# Design review: a minibinder against an FHA domain-containing protein

Target, an FHA domain-containing protein from Pseudomonadota (possibly one domain of it): MGRRRPHAAAALPASSGSDSGRTERLVRRQIGIDPVVGWLVCLAGPERGADYRLHSERNFIGRGEGMDVRIASDKTVSRENHVSISFDPKKESFRLLPGGGRGLVYLNGEELVAPTPLADGDRIELGETLLLFVPLCGRGGFRWEAAPPPLVDAD

Starting binder, 67 residues: MSAEEELKKFVKTFERIIKELGLSEEKKKEVYKEMKKAEEYYKNGDLVGFYLSMEKLQDIIFKNKNR

This is the structural model for those sequences.
């Protein structure tokens, strides 16, 4: 990797006023938060009533222990990557992506054959499991990067 | 105004979850109480507090699961 942090100590340079925004980002990275961008809610199947958190980028869905969304009790779900959901934080959009295996996936009753946009309230079926998609983020949705107004001195 | 609009999206999302799960009136009251705390954190710019309140909301809603 050719992109190393150029300087660990930035306390003394006379030219330190060139980029204050990067300092704020470094502080936020120290907090180490990976916020949720949406949920899947199990409406039917062996894990009925369960929820699964979705985060930015790829969320792999399967029965296996290493999956981001683990549907462990439905043995008809593929162990690894039966289907996946991506959230692109730049475009603020979700997509449902079929896995490479034999397991079929239905989106609102229609077989998923290619990466397809996900919308609020979509229903995803895999194995014996039926999932409701509930976005928190997305275009027109909640934004973690939106700066709330300062209300410390509310008059 | 924009903070209020963002909070409406947050509230609407959890109201959908509550409706789909059919939570009892007691659970709904508990959720709305915690949602008010989350709103205060957000309005004050305390995103860590807001995130922690969201974690509590998820626990209240889903804590009766066998997980």
């Amino acid at each position: 990797m050719g992109r190393r942090r150029p300087h660990a100590a930035a306390a003394l340079p006379a030219s330190s006023g060139s980029d204050s925004g990067r300092t704020e980002r470094l502080v936020r990275r120290q907090i180490g938060i990976d916020p949720v961008v949406g949920w899947l809610v199990c409406l039917a199947g062996p894990e009925r009533g369960a929820d699964y958190r979705l985060h930015s980028e790829r969320n792999f869905i399967g029965r296996g222990e290493g999956m981001d969304v683990r549907i462990a009790s439905d043995k008809t779900v593929s162990r690894e990557n039966h289907v996946s959901i991506s959230f692109d934080p730049k475009k603020e959009s979700f997509r449902l992506l079929p896995g490479g295996g034999r397991g079929l996936v239905y989106l609102n009753g229609e077989e998923l054959v290619a990466p397809t946009p996900l919308a609020d309230g979509d229903r995803i079926e895999l194995g014996e499991t039926l999932l409701l998609f509930v976005p928190l983020c997305g275009r027109g949705g909640f934004r973690w990067e939106a700066a709330p107004p300062p209300l410390v001195d509310a008059d | 105004m924009s903070a209020e609009e963002e909070l409406k999206k947050f509230v609407k999302t959890f109201e959908r979850i509550i409706k789909e799960l059919g939570l009892s009136e007691e659970k709904k009251k508990e959720v709305y109480k915690e949602m008010k705390k989350a709103e205060e954190y957000y309005k004050n710019g305390d995103l860590v507090g807001f995130y922690l309140s969201m974690e509590k909301l998820q626990d209240i809603i889903f804590k009766n699961k066998n997980r």

The target site combines strand residues, including Trp39, Asp51, Arg53 and Val134, with loops carrying Asp120, Leu136, Phe142 and Trp144. The binder meets it mainly through the first and third of its three helices.

Nothing here was measured in a lab: both the structures and the effect of each change are computer predictions. Each variant is built from and compared with the parent sequence, meaning the best design up to that point.

## Phenylalanine 10 to glutamine, arginine 16 to asparagine

Computed binding goes down with these two helix 1 changes. In the parent sequence, Phe10 grazes target Leu136 and Phe142, and Arg16 forms a salt bridge with target Asp120. The variant gives up both a hydrophobic ring and a charge pair, and has no reliable pose. Either loss could be responsible.

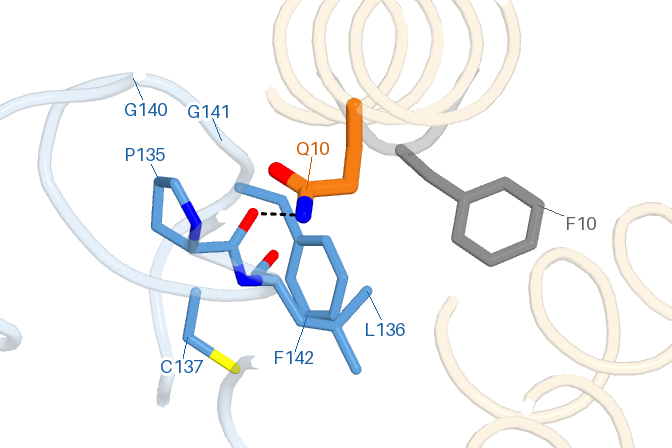
Phenylalanine 10 to glutamine near target Leu136 and Phe142, with the old side chain gray, the new one orange and target residues blue. Dashes in these pictures mark polar contacts in a single prediction; the text counts only contacts that most of the models share.

## Methionine 54 to histidine

This helix 3 change is predicted to be harmful. Met54 lies against target Val36, Trp39, Leu136 and Trp144, whereas the histidine variant cannot be placed with confidence. A rigid, polar ring probably suits this hydrophobic patch less well than a flexible, nonpolar chain.

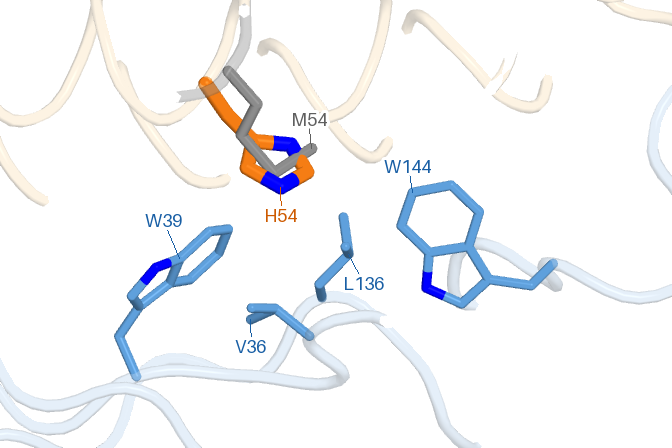
Methionine 54 to histidine, with target Val36, Trp39, Leu136 and Trp144.

## Phenylalanine 62 to tyrosine

Computed binding goes down when this helix 3 ring gains a hydroxyl. Phe62 rests against target Asp51, but with tyrosine the pose becomes uncertain. The extra length or polarity may be hard to accommodate.

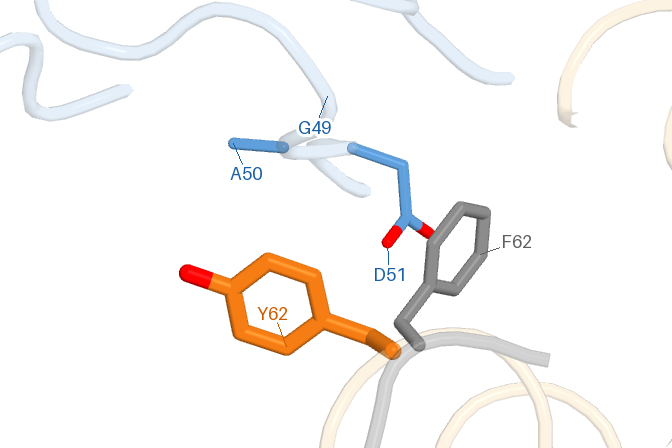
Phenylalanine 62 to tyrosine, with target Gly49, Ala50 and Asp51.

## Glutamate 20 to arginine

This charge reversal in helix 1 is predicted to be helpful. Glu20 pairs with target Arg123; in a shifted pose, Arg20 instead forms a salt bridge with target Asp120 and lies against Leu132. The long side chain plausibly gains by supplying charge pairing and packing together. Arg20 enters the parent sequence.

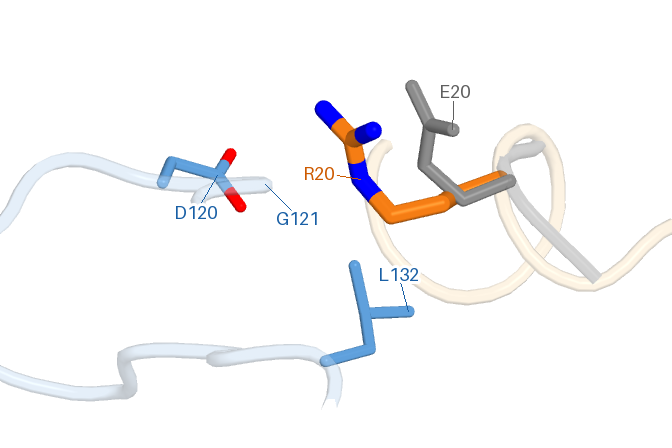
Glutamate 20 to arginine near target Asp120, Gly121 and Leu132, with the old binder overlaid on the new pose.

## Isoleucine 17 to leucine

The change is predicted to be harmless, with no clear gain. Both isomers reach from helix 1 to target Trp39 and Val134, suggesting that either hydrophobic shape fits. Elsewhere, binder Tyr51 picks up target Ile31, and binder Lys65 meets target Gly49. The parent sequence keeps isoleucine.

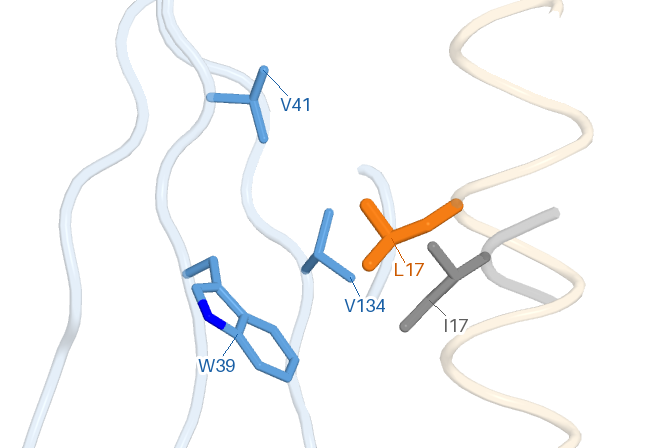
Isoleucine 17 to leucine, with target Trp39, Val41 and Val134.

## Arginine 20 to lysine

Computed binding goes down, although the charge is unchanged. Lysine keeps the salt bridge to target Asp120 and the packing against Leu132, and binder Val48 gains contact with target Ile31. The contacts therefore do not explain the drop. Arginine's broad, flat guanidinium group may simply fit better.

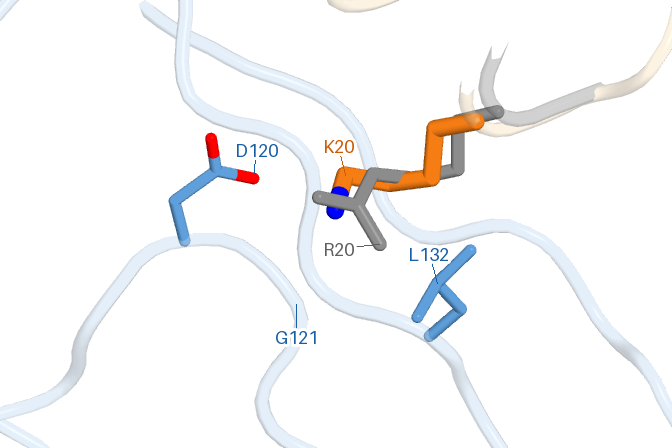
Arginine 20 to lysine, with target Asp120, Gly121 and Leu132.

## Phenylalanine 62 to isoleucine

Here computed binding goes down sharply. In the current parent sequence, Phe62 covers target Trp39, Val41 and Asp51; with isoleucine, no dependable pose emerges. A shorter, beta-branched side chain probably cannot span the same surface.

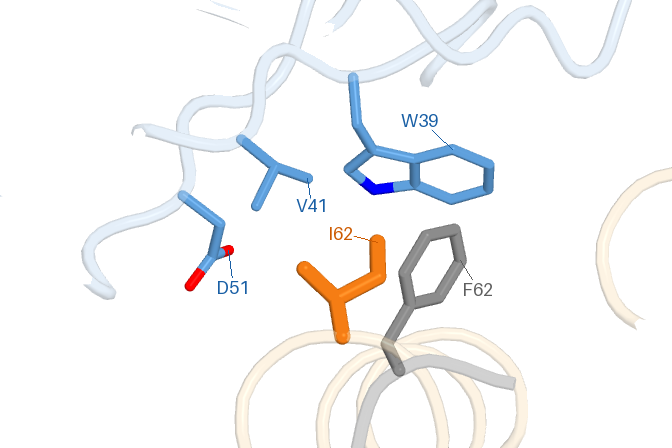
Phenylalanine 62 to isoleucine, with target Trp39, Val41 and Asp51.

## Phenylalanine 62 to leucine

Leucine is predicted to be harmful, though less so than isoleucine. It still touches target Trp39 and Asp51 but loses Val41. Together with the tyrosine result, this suggests that the position needs the reach of a flat ring without a polar tip.

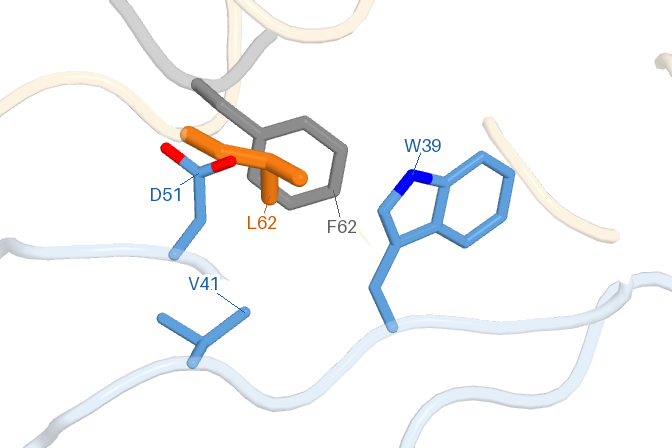
Phenylalanine 62 to leucine, with target Trp39, Val41 and Asp51.

## Glutamate 6 to phenylalanine, phenylalanine 62 to glutamate

The pair is predicted to be very harmful. Glu6, in helix 1, hydrogen-bonds to the backbone of target Arg143 and lies against that residue and Ala146. Phenylalanine's side chain cannot make that bond, while Glu62 would replace a packed ring with an acid near target Asp51. The variant has no trustworthy pose, and the two effects cannot be separated.

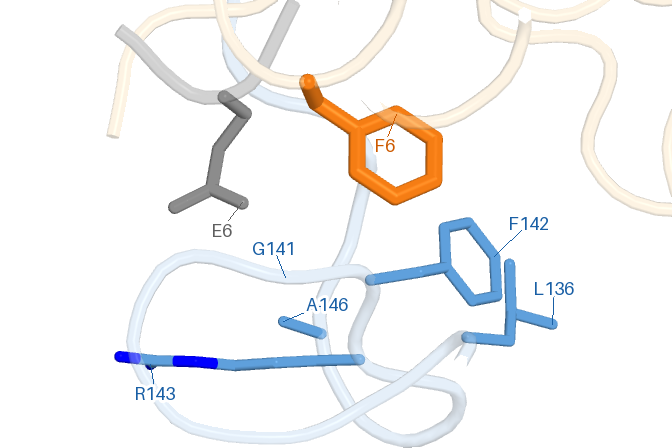
Glutamate 6 to phenylalanine, with target Phe142, Arg143 and Ala146.

## Glutamate 55 to lysine

Reversing this helix 3 charge makes computed binding go down. Glu55 forms a salt bridge with target Arg53, which lysine only brushes. Losing the opposite charge is the likely cause.

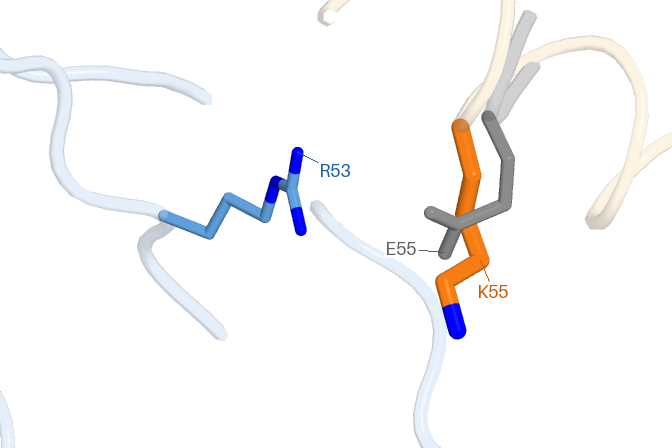
Glutamate 55 to lysine, with target Arg53.

## Lysine 43 to histidine, glutamate 55 to arginine

Together these changes are predicted to be harmful. Position 43, in helix 2, has no persistent target contact with either residue. Arg55 lies against target Arg53, replacing a salt bridge with neighboring positive charges, and binder Ile17 loses target Trp39. Repulsion would fit the Lys55 result, but a contribution from His43 cannot be excluded.

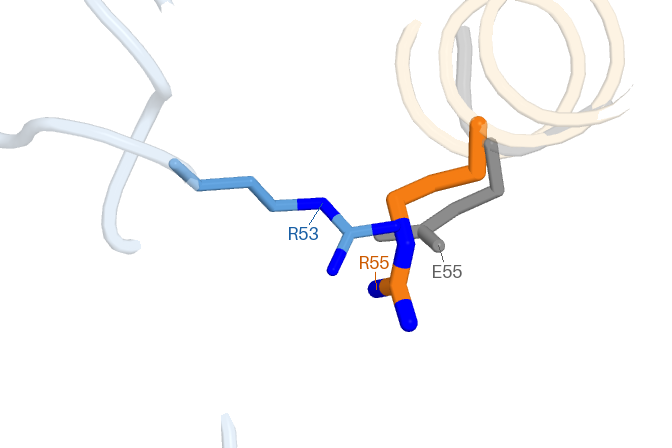
Glutamate 55 to arginine near target Arg53, with the old binder overlaid on the new pose.

## Leucine 47 to methionine, valine 48 to lysine

Computed binding goes up with these adjacent helix 3 changes. Leu47 touches target Ala147, and the longer methionine also reaches Trp144. Val48 has no lasting contact in the parent sequence, while Lys48 just grazes target Ile31. Binder Arg20 also adds packing against target Asp120. Longer side chains may help at this edge, but neither change is tested alone. Both are carried forward.

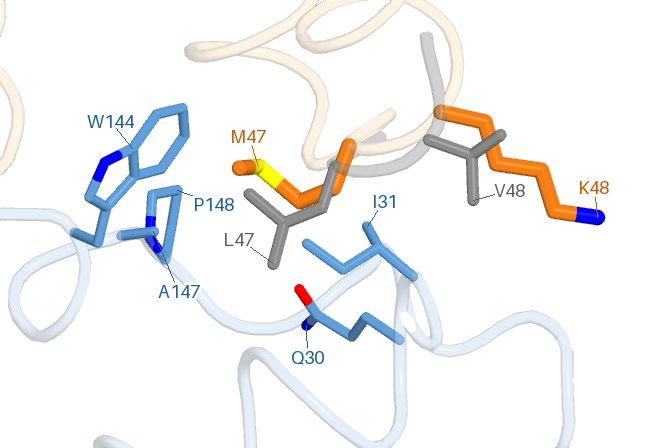
Leucine 47 to methionine and valine 48 to lysine, with target Ile31, Trp144 and Ala147.

## Phenylalanine 10 to leucine, glutamate 55 to tryptophan

Computed binding goes down steeply. Leu10 retains phenylalanine's contact with target Phe142. Trp55 spreads over target Ile33, Val36 and Arg53 but gives up the salt bridge, and binder Asp59 pairs with Arg53 instead. Meanwhile, binder Met54 loses target Trp39, and binder Arg20 loses target Gly121. The bulky indole may disturb the surrounding fit, though the smaller residue at position 10 could also matter.

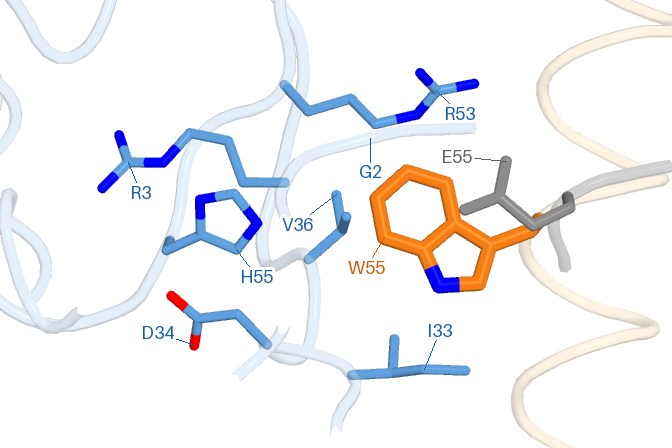
Glutamate 55 to tryptophan, with target Ile33, Val36 and Arg53.

## Leucine 21 to phenylalanine

Computed binding holds about steady with this larger helix 1 residue. Leu21 only skims target Leu132, whereas phenylalanine settles against Leu132 and Val41. However, binder Arg20 loses packing on target Asp120 and Gly121, and binder Lys9 approaches the like-charged target Arg143. The gains and losses may cancel. Leucine stays.

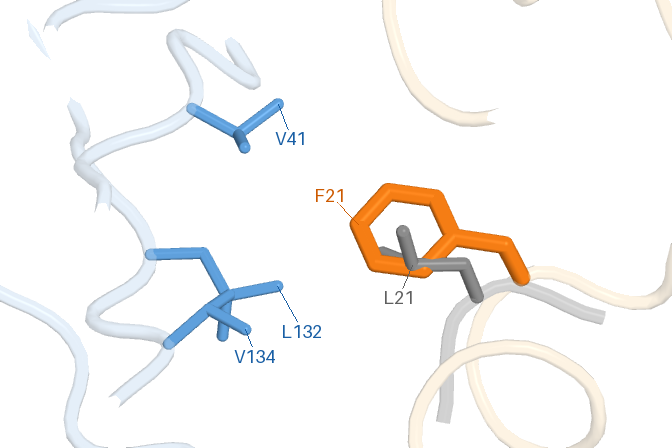
Leucine 21 to phenylalanine, with target Val41, Leu132 and Val134.

## Glutamate 6 to glutamine

Removing this helix 1 charge is predicted to be helpful. Glutamine keeps the hydrogen bond to the backbone of target Arg143, but packs against target Phe142 instead of Arg143 and Ala146. A neutral amide, able to donate as well as accept hydrogen bonds, may suit this loop better.

The pose also shifts. Binder Thr13 gains target Phe142, binder Lys48 settles on target Ile31, and binder Tyr51 hydrogen-bonds to the backbone of target Glu145. In exchange, binder Phe14 leaves target Trp39, and binder Tyr42 leaves target Phe142 and Ala147. Gln6 joins the parent sequence.

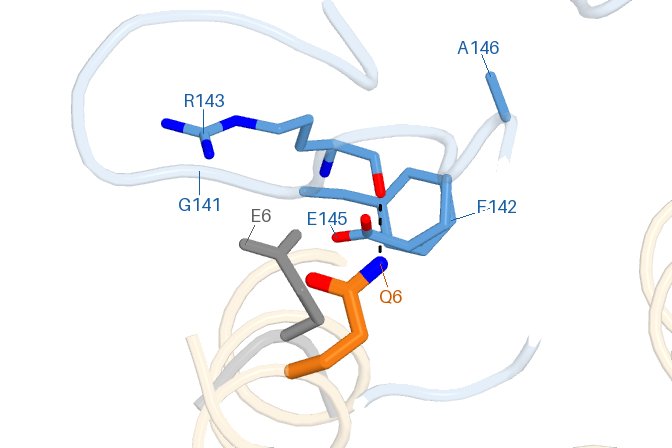
Glutamate 6 to glutamine, with target Phe142, Arg143, Glu145 and Ala146.

## Threonine 13 to alanine, isoleucine 17 to leucine

These helix 1 changes make computed binding go down. Thr13 touches target Leu136 and Phe142 and hydrogen-bonds to the Phe142 backbone; alanine keeps only Leu136. Leu17 preserves the contacts with target Trp39 and Val134.

As the pose moves, binder Gln6 and Lys9 gain loop contacts, but binder Phe14 loses target Leu136, and binder Arg20 loses packing on target Asp120 and Gly121. Leu17 alone is harmless in an earlier parent sequence, which points to the loss of threonine without proving it.

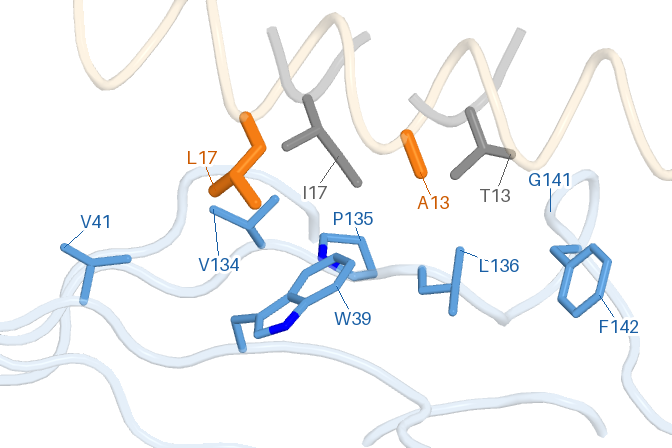
Threonine 13 to alanine and isoleucine 17 to leucine, with target Trp39, Val134, Leu136 and Phe142.

## The resulting design

The best design carries four changes: glutamate 6 to glutamine, glutamate 20 to arginine, leucine 47 to methionine and valine 48 to lysine. Its computed binding is far above that of the starting binder, and its interface is modelled with confidence.

Final sequence: MSAEEQLKKFVKTFERIIKRLGLSEEKKKEVYKEMKKAEEYYKNGDMKGFYLSMEKLQDIIFKNKNR

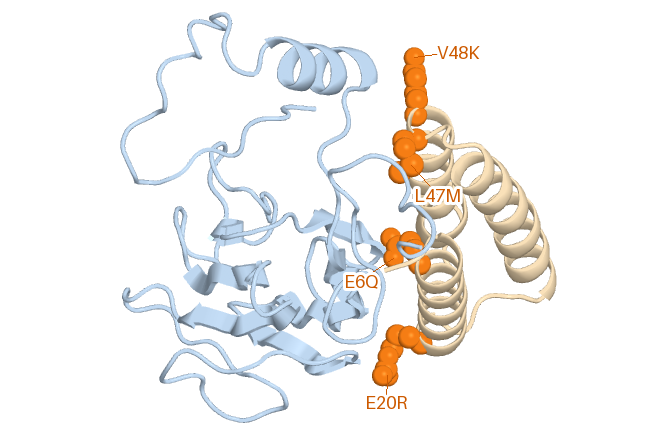
The whole final complex, with the target pale blue, the binder pale orange and side chains that differ from the start as orange spheres.

## What this target wants from a binder

The predictions favor a hydrophobic center: binder Met54 against target Leu136, Phe142 and Trp144, isoleucine or leucine at binder position 17 against target Trp39 and Val134, and binder Phe62 over target Trp39 and Asp51.

Around it, they favor binder Arg20 paired with target Asp120, binder Glu55 paired with target Arg53, and binder Gln6, probably along with Thr13, hydrogen-bonding to the target backbone at Arg143 and Phe142. Binder Met47 and Lys48 are supported only as a pair, and Met47 has no steady contact in the final pose. Binder Gln58, which hydrogen-bonds to target Trp39 and Arg53, remains untested.

In the binder, the predictions argue against histidine at 54, lysine or glutamate at 20, a positive charge at 55, and tyrosine or aliphatic replacements at 62. Added bulk brings no predicted gain at 21 or, in the one combination tried, at 55, and both variants lose packing elsewhere.